Nanobody mutations at the surface of a clostridial Fur family regulator

A phenylalanine, lying on a strand near an aspartate and an isoleucine, is the most distinctive residue of this site. The target is a Fur family transcriptional regulator from Clostridium, possibly a single domain of it, and the binder is a nanobody. All structures and effects on binding described here come from computation, and none has been measured.

Target sequence: MSIDKFLRLNNIKITKGRIKIIEVLKDCSVGVTAEYIHDQCKNNGCNVDLSTVYRNLELLNNKGIVDKFDIGDGKYNYVINHNKHTHPLECTICHKEVEIDCPIQQLEQIIKNKTGFTLAEQEVNIKFKGVCKDCLIKE

Starting nanobody: EVQLVESGGGLVQAGGSLRLSCAASGSLSGVRRMGWYRQAPGKQRVVVASITIDGIPGYSNSVKGRFTISRDNAKNTVYLQMNSLKPEDTAVYYCWLLKGKANTYWGQGTQVTVSS

Co-folded model of the target and the binder:
């Protein structure tokens, strides 16, 4: 999954700086500091200032995308949280719930194929409802 | 209130192995990650390894391939298996635990000394 699509699935505006910050985090399997991320961004041609790096890390932490921890030296370390983006699907008869992967990527493709439109960035907070196989079989 | 108790440190010759343990107790709802950091004499603290509550490990480049972090799925205990030890691995090793978004706890540390 591309970083662009990952951000859209999590209802986060796509910016060049955010993409670069996530790229740096994905290269690290253990925590790194904001200063390290800032230096890596500059070394890769992305000239974001340190305050912008902090602001983005706090956003990603609040969304649950990034874990933040302190190892006792007064600096936070940041690492990608590997949680999938999912939505609940509820049966309207028996109220059974399951989690499904967010379908926005497939919807974007269908809309582009049918209309030529590329979807704008938007928030997707959907609880899906349907009828489970067991309830559908009952007569 | 979380308490972390490290054990398993000691003196070992280069090329040898040690296994560190960290037992967590207290209020453990909301644990997201546990891990290890180390501090060598006169050096800054560095994160060594972490493991998510789901068992996904991560390592610093300096220990990748030599160290293995694991979690006891019944006991909120993490282990650090340290193989192919080098003198530069000499440090105090600290367990850490992340609870919630940013609430971090640390242990008292265990000394690892690797002789040449």
């Amino acid at each position: 999954m591309s970083i662009d699509k990952f951000l859209r699935l999590n209802n986060i505006k796509i910016t060049k700086g955010r993409i670069k910050i996530i790229e740096v985090l994905k290269d690290c399997s253990v925590g790194v500091t904001a200063e390290y991320i800032h230096d890596q961004c500059k070394n890769n041609g992305c000239n974001v200032d340190l305050s912008t790096v902090y602001r983005n890390l706090e956003l990603l932490n609040n969304k649950g995308i990034v874990d933040k921890f302190d190892i006792g030296d007064g600096k936070y370390n940041y690492v990608i949280n590997h949680n999938k983006h999912t939505h609940p699907l509820e049966c309207t008869i028996c109220h059974k719930e399951v989690e499904i992967d967010c379908p926005i990527q497939q919807l974007e493709q269908i809309i582009k194929n049918k209309t030529g439109f590329t979807l704008a960035e938007q928030e997707v907070n959907i609880k899906f409802k349907g009828v489970c196989k067991d309830c559908l079989i009952k007569e | 209130e979380v308490q972390l108790v490290e054990s398993g440190g000691g003196l070992v010759q280069a090329g040898g192995s040690l296994r560190l343990s960290c037992a967590a107790s207290g209020s453990l709802s909301g644990v997201r990650r546990m891990g290890w950091y180390r501090q060598a004499p006169g050096k800054q603290r560095v994160v060594v390894a972490s493991i998510t509550i789901d068992g996904i490990p991560g390592y610093s480049n300096s220990v990748k391939g030599r160290f293995t972090i694991s979690r006891d799925n019944a006991k909120n205990t993490v282990y650090l298996q340290m193989n192919s030890l080098k003198p530069e691995d000499t440090a105090v090793y600290y367990c850490w635990l992340l609870k919630g978004k940013a609430n971090t706890y640390w242990g008292q540390g265990t000394q690892v000394t690797v002789s040449s």

Residues are numbered sequentially along each chain, not by an antibody scheme. In the starting model, the binder's Arg32 and Arg33, in CDR1, form salt bridges with target Asp67, while its CDR3 residue Trp96 rests on target Phe69. The framework residues Tyr37, Arg45, Val47 and Trp106 gather around target Ile71. Each design mutates the current lead, initially this starting nanobody, and is compared with it.

1. The first design changes Ile56 to Val in CDR2, and is predicted to bind about as strongly as the current lead. Both side chains rest against target His82, so the extra carbon of isoleucine seems dispensable. The mutation is not kept.

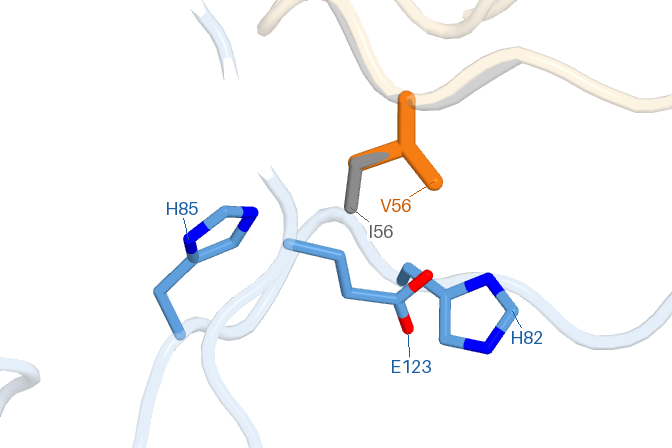
Ile56 to Val near target His82 and His85, with the old side chain in gray, the new one in orange and target residues in blue. These views use one predicted model apiece and draw its polar contacts as dashes; the text counts only contacts that most of the models share.

2. Leu98 to Lys, in CDR3, makes predicted binding much weaker. The leucine lies against target Asp67, and with lysine the complex cannot be modelled reliably. Although a positive charge might seem suited to an aspartate, this position probably needs compact nonpolar packing.

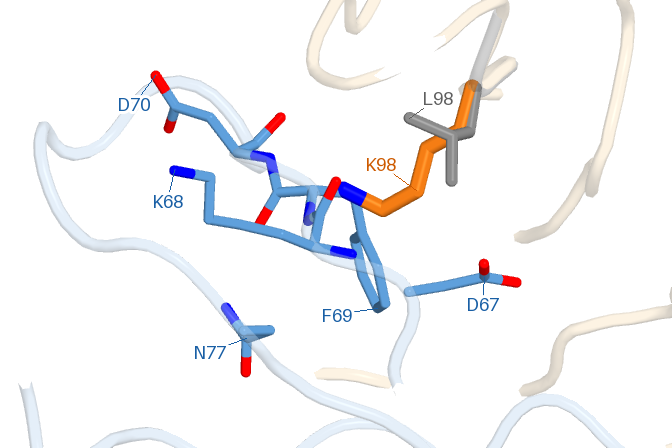
Leu98 to Lys, overlaid on the earlier pose, with target Asp67, Lys68 and Phe69.

3. Ala102 to Gly in CDR3, compared with the current lead, produces tighter predicted binding. Alanine grazes target Lys68 and Tyr76, glycine grazes Lys68 and Phe69, and binder Thr104 stops resting on target Asp70. These contacts do not explain the gain, though removing the methyl group may give the loop more room or backbone freedom. This design becomes the current lead.

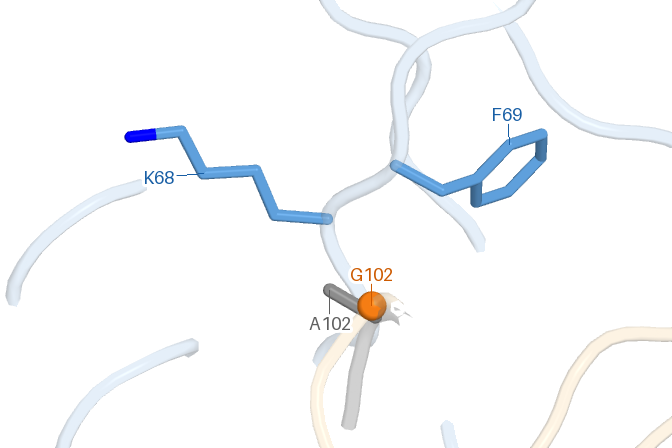
Ala102 to Gly beside target Lys68 and Phe69.

4. Ser29 to Lys, in the binder's CDR1, yields a design expected to grip the target about as firmly as the current lead. Serine only brushes target Pro88 and Glu99, and lysine finds no lasting partner despite the nearby acid. Serine stays.

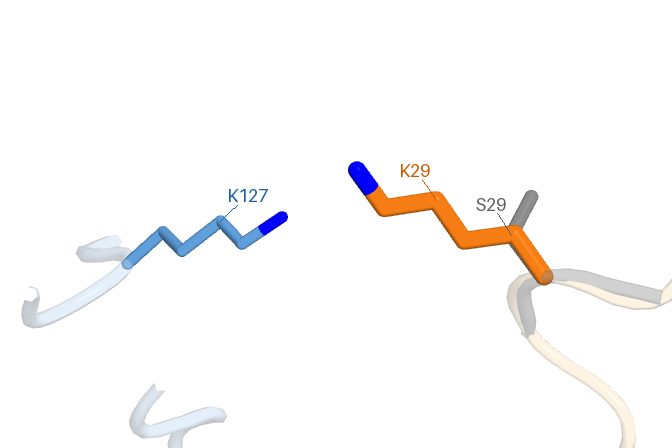
Binder Ser29 to Lys, shown with target Lys127.

5. This design combines Arg33 to Tyr in CDR1 with Gly58 to Tyr in CDR2, and is predicted to bind far more weakly. In the current lead, Arg33 lies on target Val79 and Gly58 just reaches target Ser29 and Val30. The variant has no dependable pose, and this design alone cannot show which tyrosine is responsible.

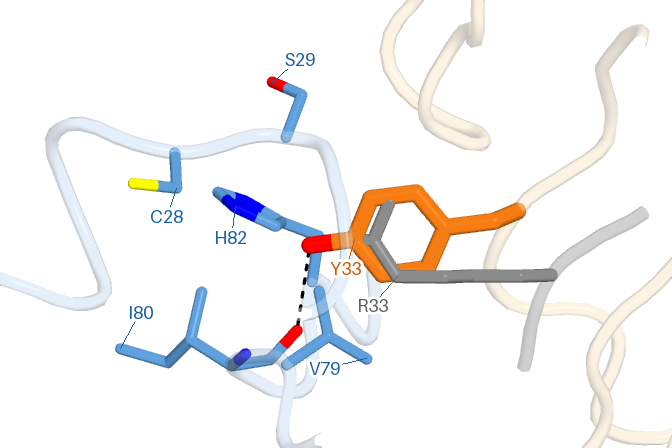
Arg33 to Tyr with target Val79, Ile80 and His82.

6. Arg33 to Asn makes little difference to predicted binding. The shorter side chain keeps only slight contact with target Val79, the pose shifts, and binder Tyr59 loses its backbone hydrogen bond to target Ser29. Arginine's charge therefore appears inessential here, but the current lead is unchanged.

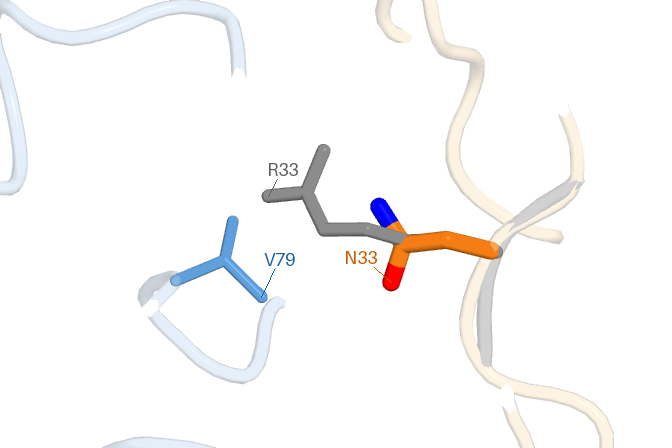
Arg33 to Asn beside target Val79.

7. Pro57 to Leu in CDR2 produces looser predicted binding than the current lead. Proline skims target Ser29, whereas leucine makes no consistent contact. So small a loss hardly accounts for the result; the proline ring may instead help to hold the local backbone in shape.

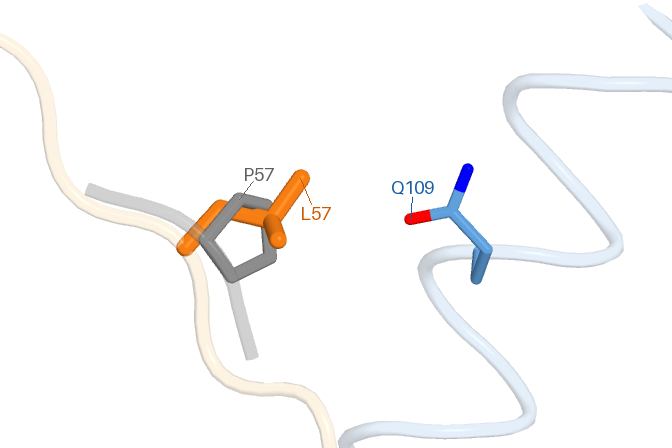
Pro57 to Leu, shown with target Gln109.

8. Changing binder Ser29 to Met together with Gly100 to Leu, in CDR3, yields a design predicted to grip the target far less firmly. Serine's faint contacts with target Pro88 and Glu99 disappear, as does glycine's with Asp67, and neither replacement settles against the target. Since position 29 tolerates lysine, suspicion falls on the loss of the glycine, though neither mutation is tested alone.

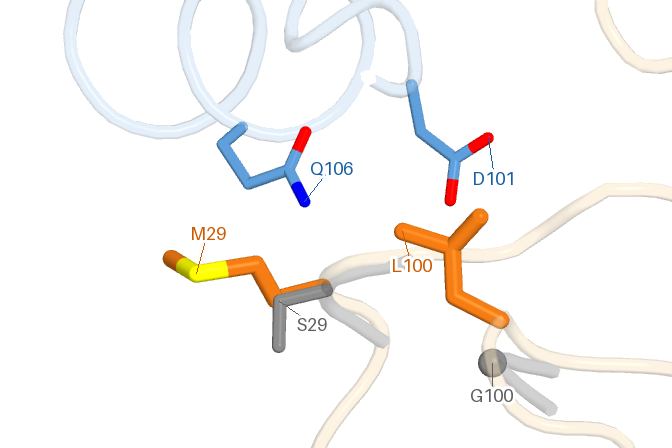
Binder Ser29 to Met and Gly100 to Leu, shown with target Asp101 and Gln106.

9. With Leu28 to Arg in CDR1 and Thr104 to Tyr in CDR3, the binder is predicted to bind much more weakly. In the current lead, Leu28 is marginally in contact with target Glu99, and Thr104 sits against target Phe69. The variant cannot be placed with confidence. Tyrosine may crowd the phenylalanine, but the arginine could also be at fault.

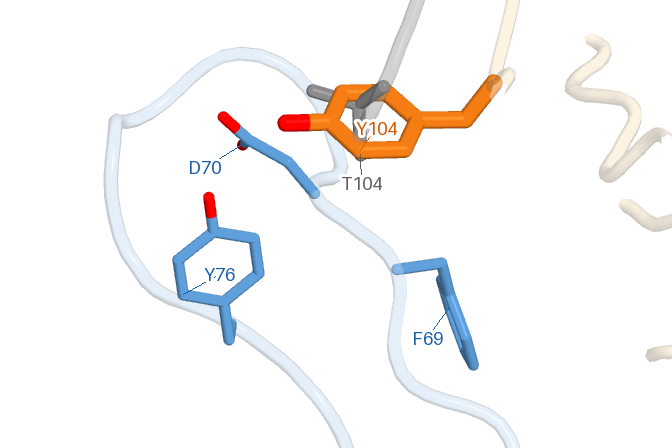
Thr104 to Tyr with target Phe69, Asp70 and Tyr76.

10. Ile53 to Gln, in CDR2, leaves predicted binding essentially unchanged. Isoleucine only grazes target Thr86, and glutamine holds no contact, as expected of a peripheral position that accepts either polarity. Isoleucine is retained.

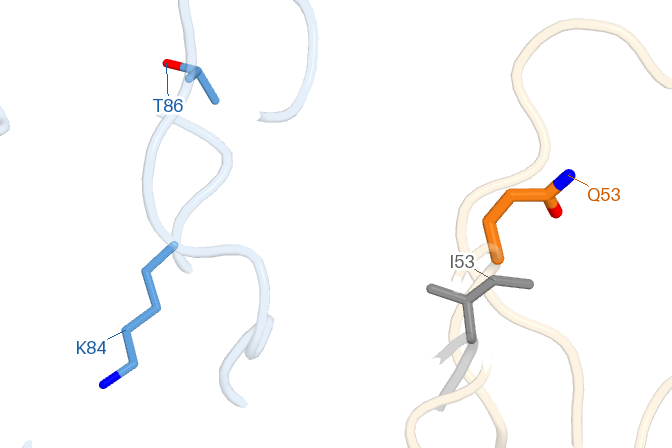
Ile53 to Gln near target Lys84 and Thr86.

11. Ser50 to Arg in CDR2, compared with the current lead, produces far looser predicted binding. Serine lightly touches target Ser29 and Val30, and arginine leaves the binder without a reliable pose. A long, charged side chain probably cannot fit where this target loop approaches the nanobody.

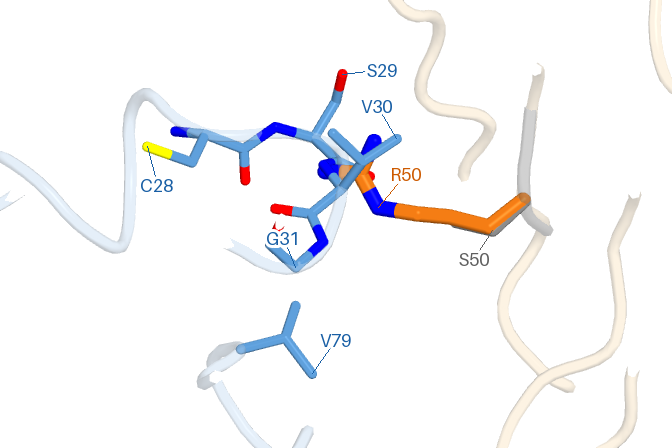
Ser50 to Arg, overlaid on the earlier pose, with target Cys28, Ser29, Val30 and Gly31.

12. Binder Ser29 to Gly yields a design modelled to grip the target about as firmly as the current lead. The glancing contacts with target Pro88 and Glu99 vanish at no evident cost. Neither lengthening this side chain to lysine nor removing it seems to matter, and serine remains.

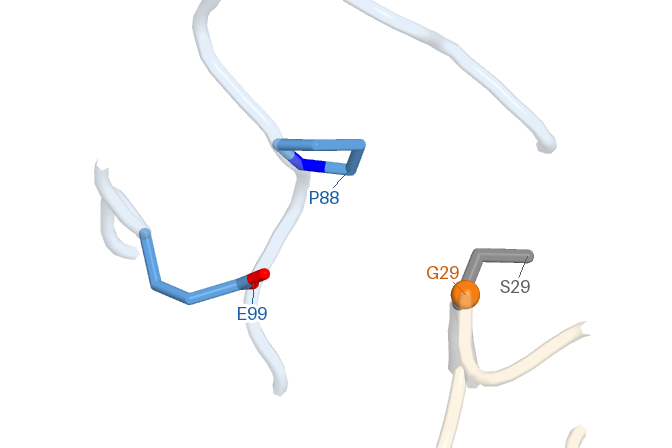
Binder Ser29 to Gly near target Pro88 and Glu99.

13. The next design pairs Gly58 to Met with Gly100 to His, and is predicted to bind far more weakly. The glycines lie at the edge of contact, Gly58 with target Ser29 and Val30, and Gly100 with target Asp67. No trustworthy pose emerges once they are replaced. Either site may lack room for a side chain, or need a backbone conformation that favors glycine.

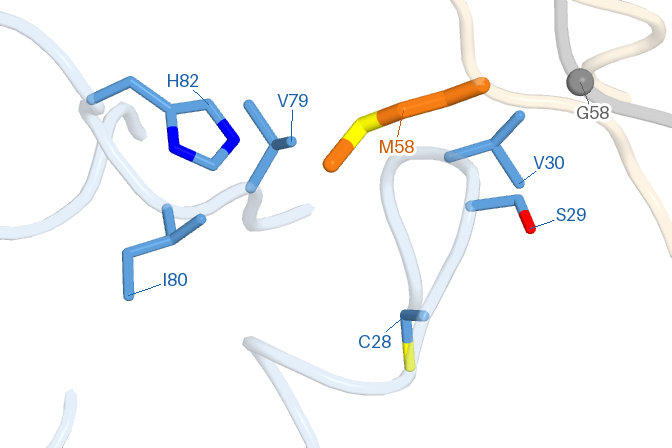
Gly58 to Met with target Cys28, Ser29, Val30 and Val79.

14. Arg33 to Tyr together with Asp54 to Gln, in CDR2, makes predicted binding stronger. Tyrosine keeps the contact with target Val79 and adds a hydrogen bond to the backbone of Ile80. Where aspartate only brushes target His82, the longer, neutral glutamine hydrogen bonds to Asn83. The pose shifts, and binder Tyr59 loses its backbone bond to target Ser29. The gain belongs to the pair, which is carried into the current lead. Its tolerance of Tyr33 also suggests that Tyr58 was the difficulty in design 5.

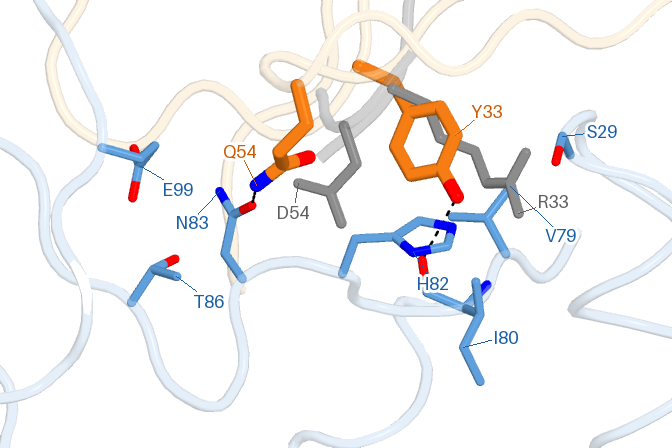
Arg33 to Tyr and Asp54 to Gln with target Val79, Ile80, His82 and Asn83.

15. Gly30 to Asn in CDR1, combined with returning Tyr33 to Arg, produces looser predicted binding. Binder position 30 makes no stable contact either way. Arginine preserves the interactions with target Val79 and Ile80 and adds a salt bridge to Asp67. The pose moves and binder Tyr59 regains its bond to target Ser29, but binder Ser50 loses its own bond to that residue's backbone, and Arg32 leaves target Asn81. These losses may outweigh the salt bridge, although the two mutations cannot be separated.

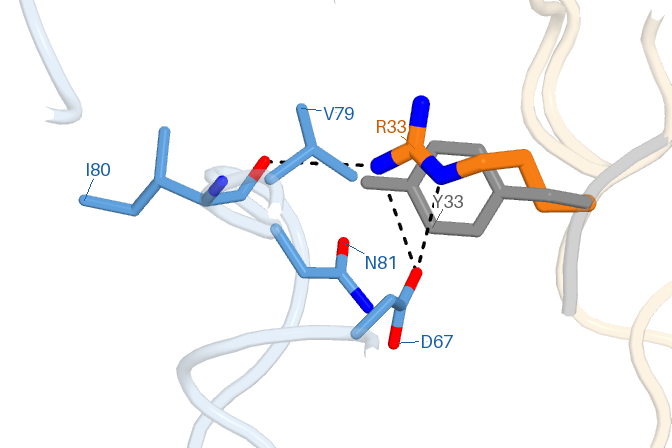
Tyr33 to Arg with target Asp67, Val79, Ile80 and Asn81.

16. Gly58 to Arg with Trp96 to Phe yields a binder predicted to grip the target much less firmly. In the current lead, Gly58 skirts target Cys28, Ser29 and Val30, while Trp96 lies against Phe69. The variant's placement is uncertain. The smaller ring may cover Phe69 less well, but every design with a bulky residue at binder position 58 fares badly, which points to crowding there.

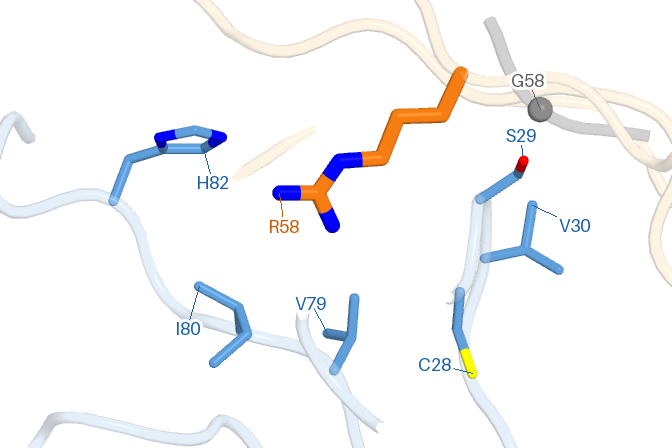
Gly58 to Arg with target Cys28, Ser29, Val30 and Val79.

17. This design changes Gly102 to Leu, and is predicted to bind far more weakly than the current lead. Leucine, like glycine, only grazes target Lys68 and Phe69, but the pose shifts. Binder Arg32 trades its contact with target Asn81 for a backbone hydrogen bond to Asn83, and Tyr33 now touches and hydrogen bonds to target Asp67. Meanwhile, binder Leu98 comes away from Asp67 and Ser50 loses its bond to target Ser29. Since glycine also outperforms alanine, side chains here probably disturb how CDR3 sits.

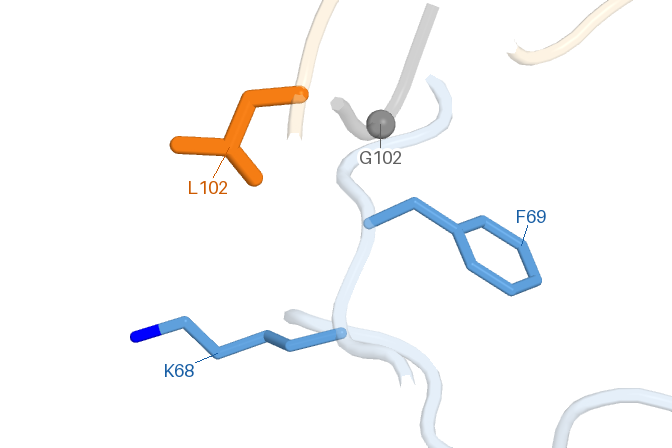
Gly102 to Leu beside target Lys68 and Phe69.

Design 14 is the best overall, carrying Arg33 to Tyr, Asp54 to Gln and Ala102 to Gly. It is predicted to bind far more strongly than the starting nanobody, although its modelled interface is only moderately confident.

Final nanobody: EVQLVESGGGLVQAGGSLRLSCAASGSLSGVRYMGWYRQAPGKQRVVVASITIQGIPGYSNSVKGRFTISRDNAKNTVYLQMNSLKPEDTAVYYCWLLKGKGNTYWGQGTQVTVSS

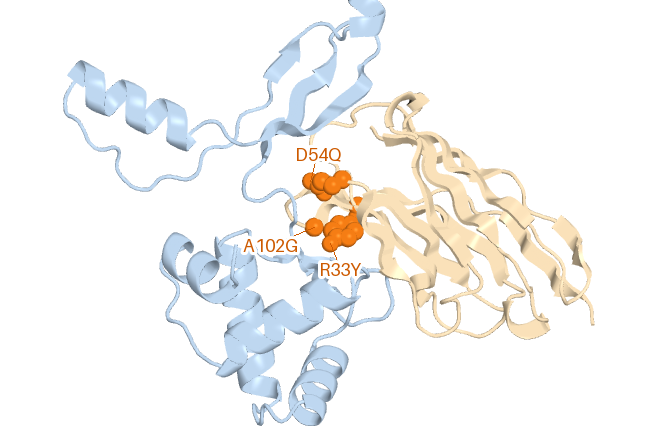
The final complex, with the target in pale blue, the binder in pale orange and the mutated side chains as orange spheres.

The predictions favor a binder that covers target Phe69 with Trp96, Leu98 and Thr104, and target Ile71 with the aromatic Tyr37 and Trp106. Target Asp67 is met by the positive charge of Arg32 and the nonpolar side chain of Leu98. Alongside, the favored pairing is Tyr33, reaching target Val79 and the Ile80 backbone, with Gln54, hydrogen bonding to target Asn83. A branched hydrophobic residue at binder position 56 suits target His82, and the small, polar Ser50 suits the backbone of target Ser29.

The predictions also favor keeping Pro57 and Gly102 and, on evidence from paired mutations only, Gly58 and Gly100. Binder positions 29 and 53 appear permissive. The changes to avoid are a lysine in place of Leu98 and added bulk where the binder passes close to the target's Ser29 loop or its Asp67 to Phe69 strand.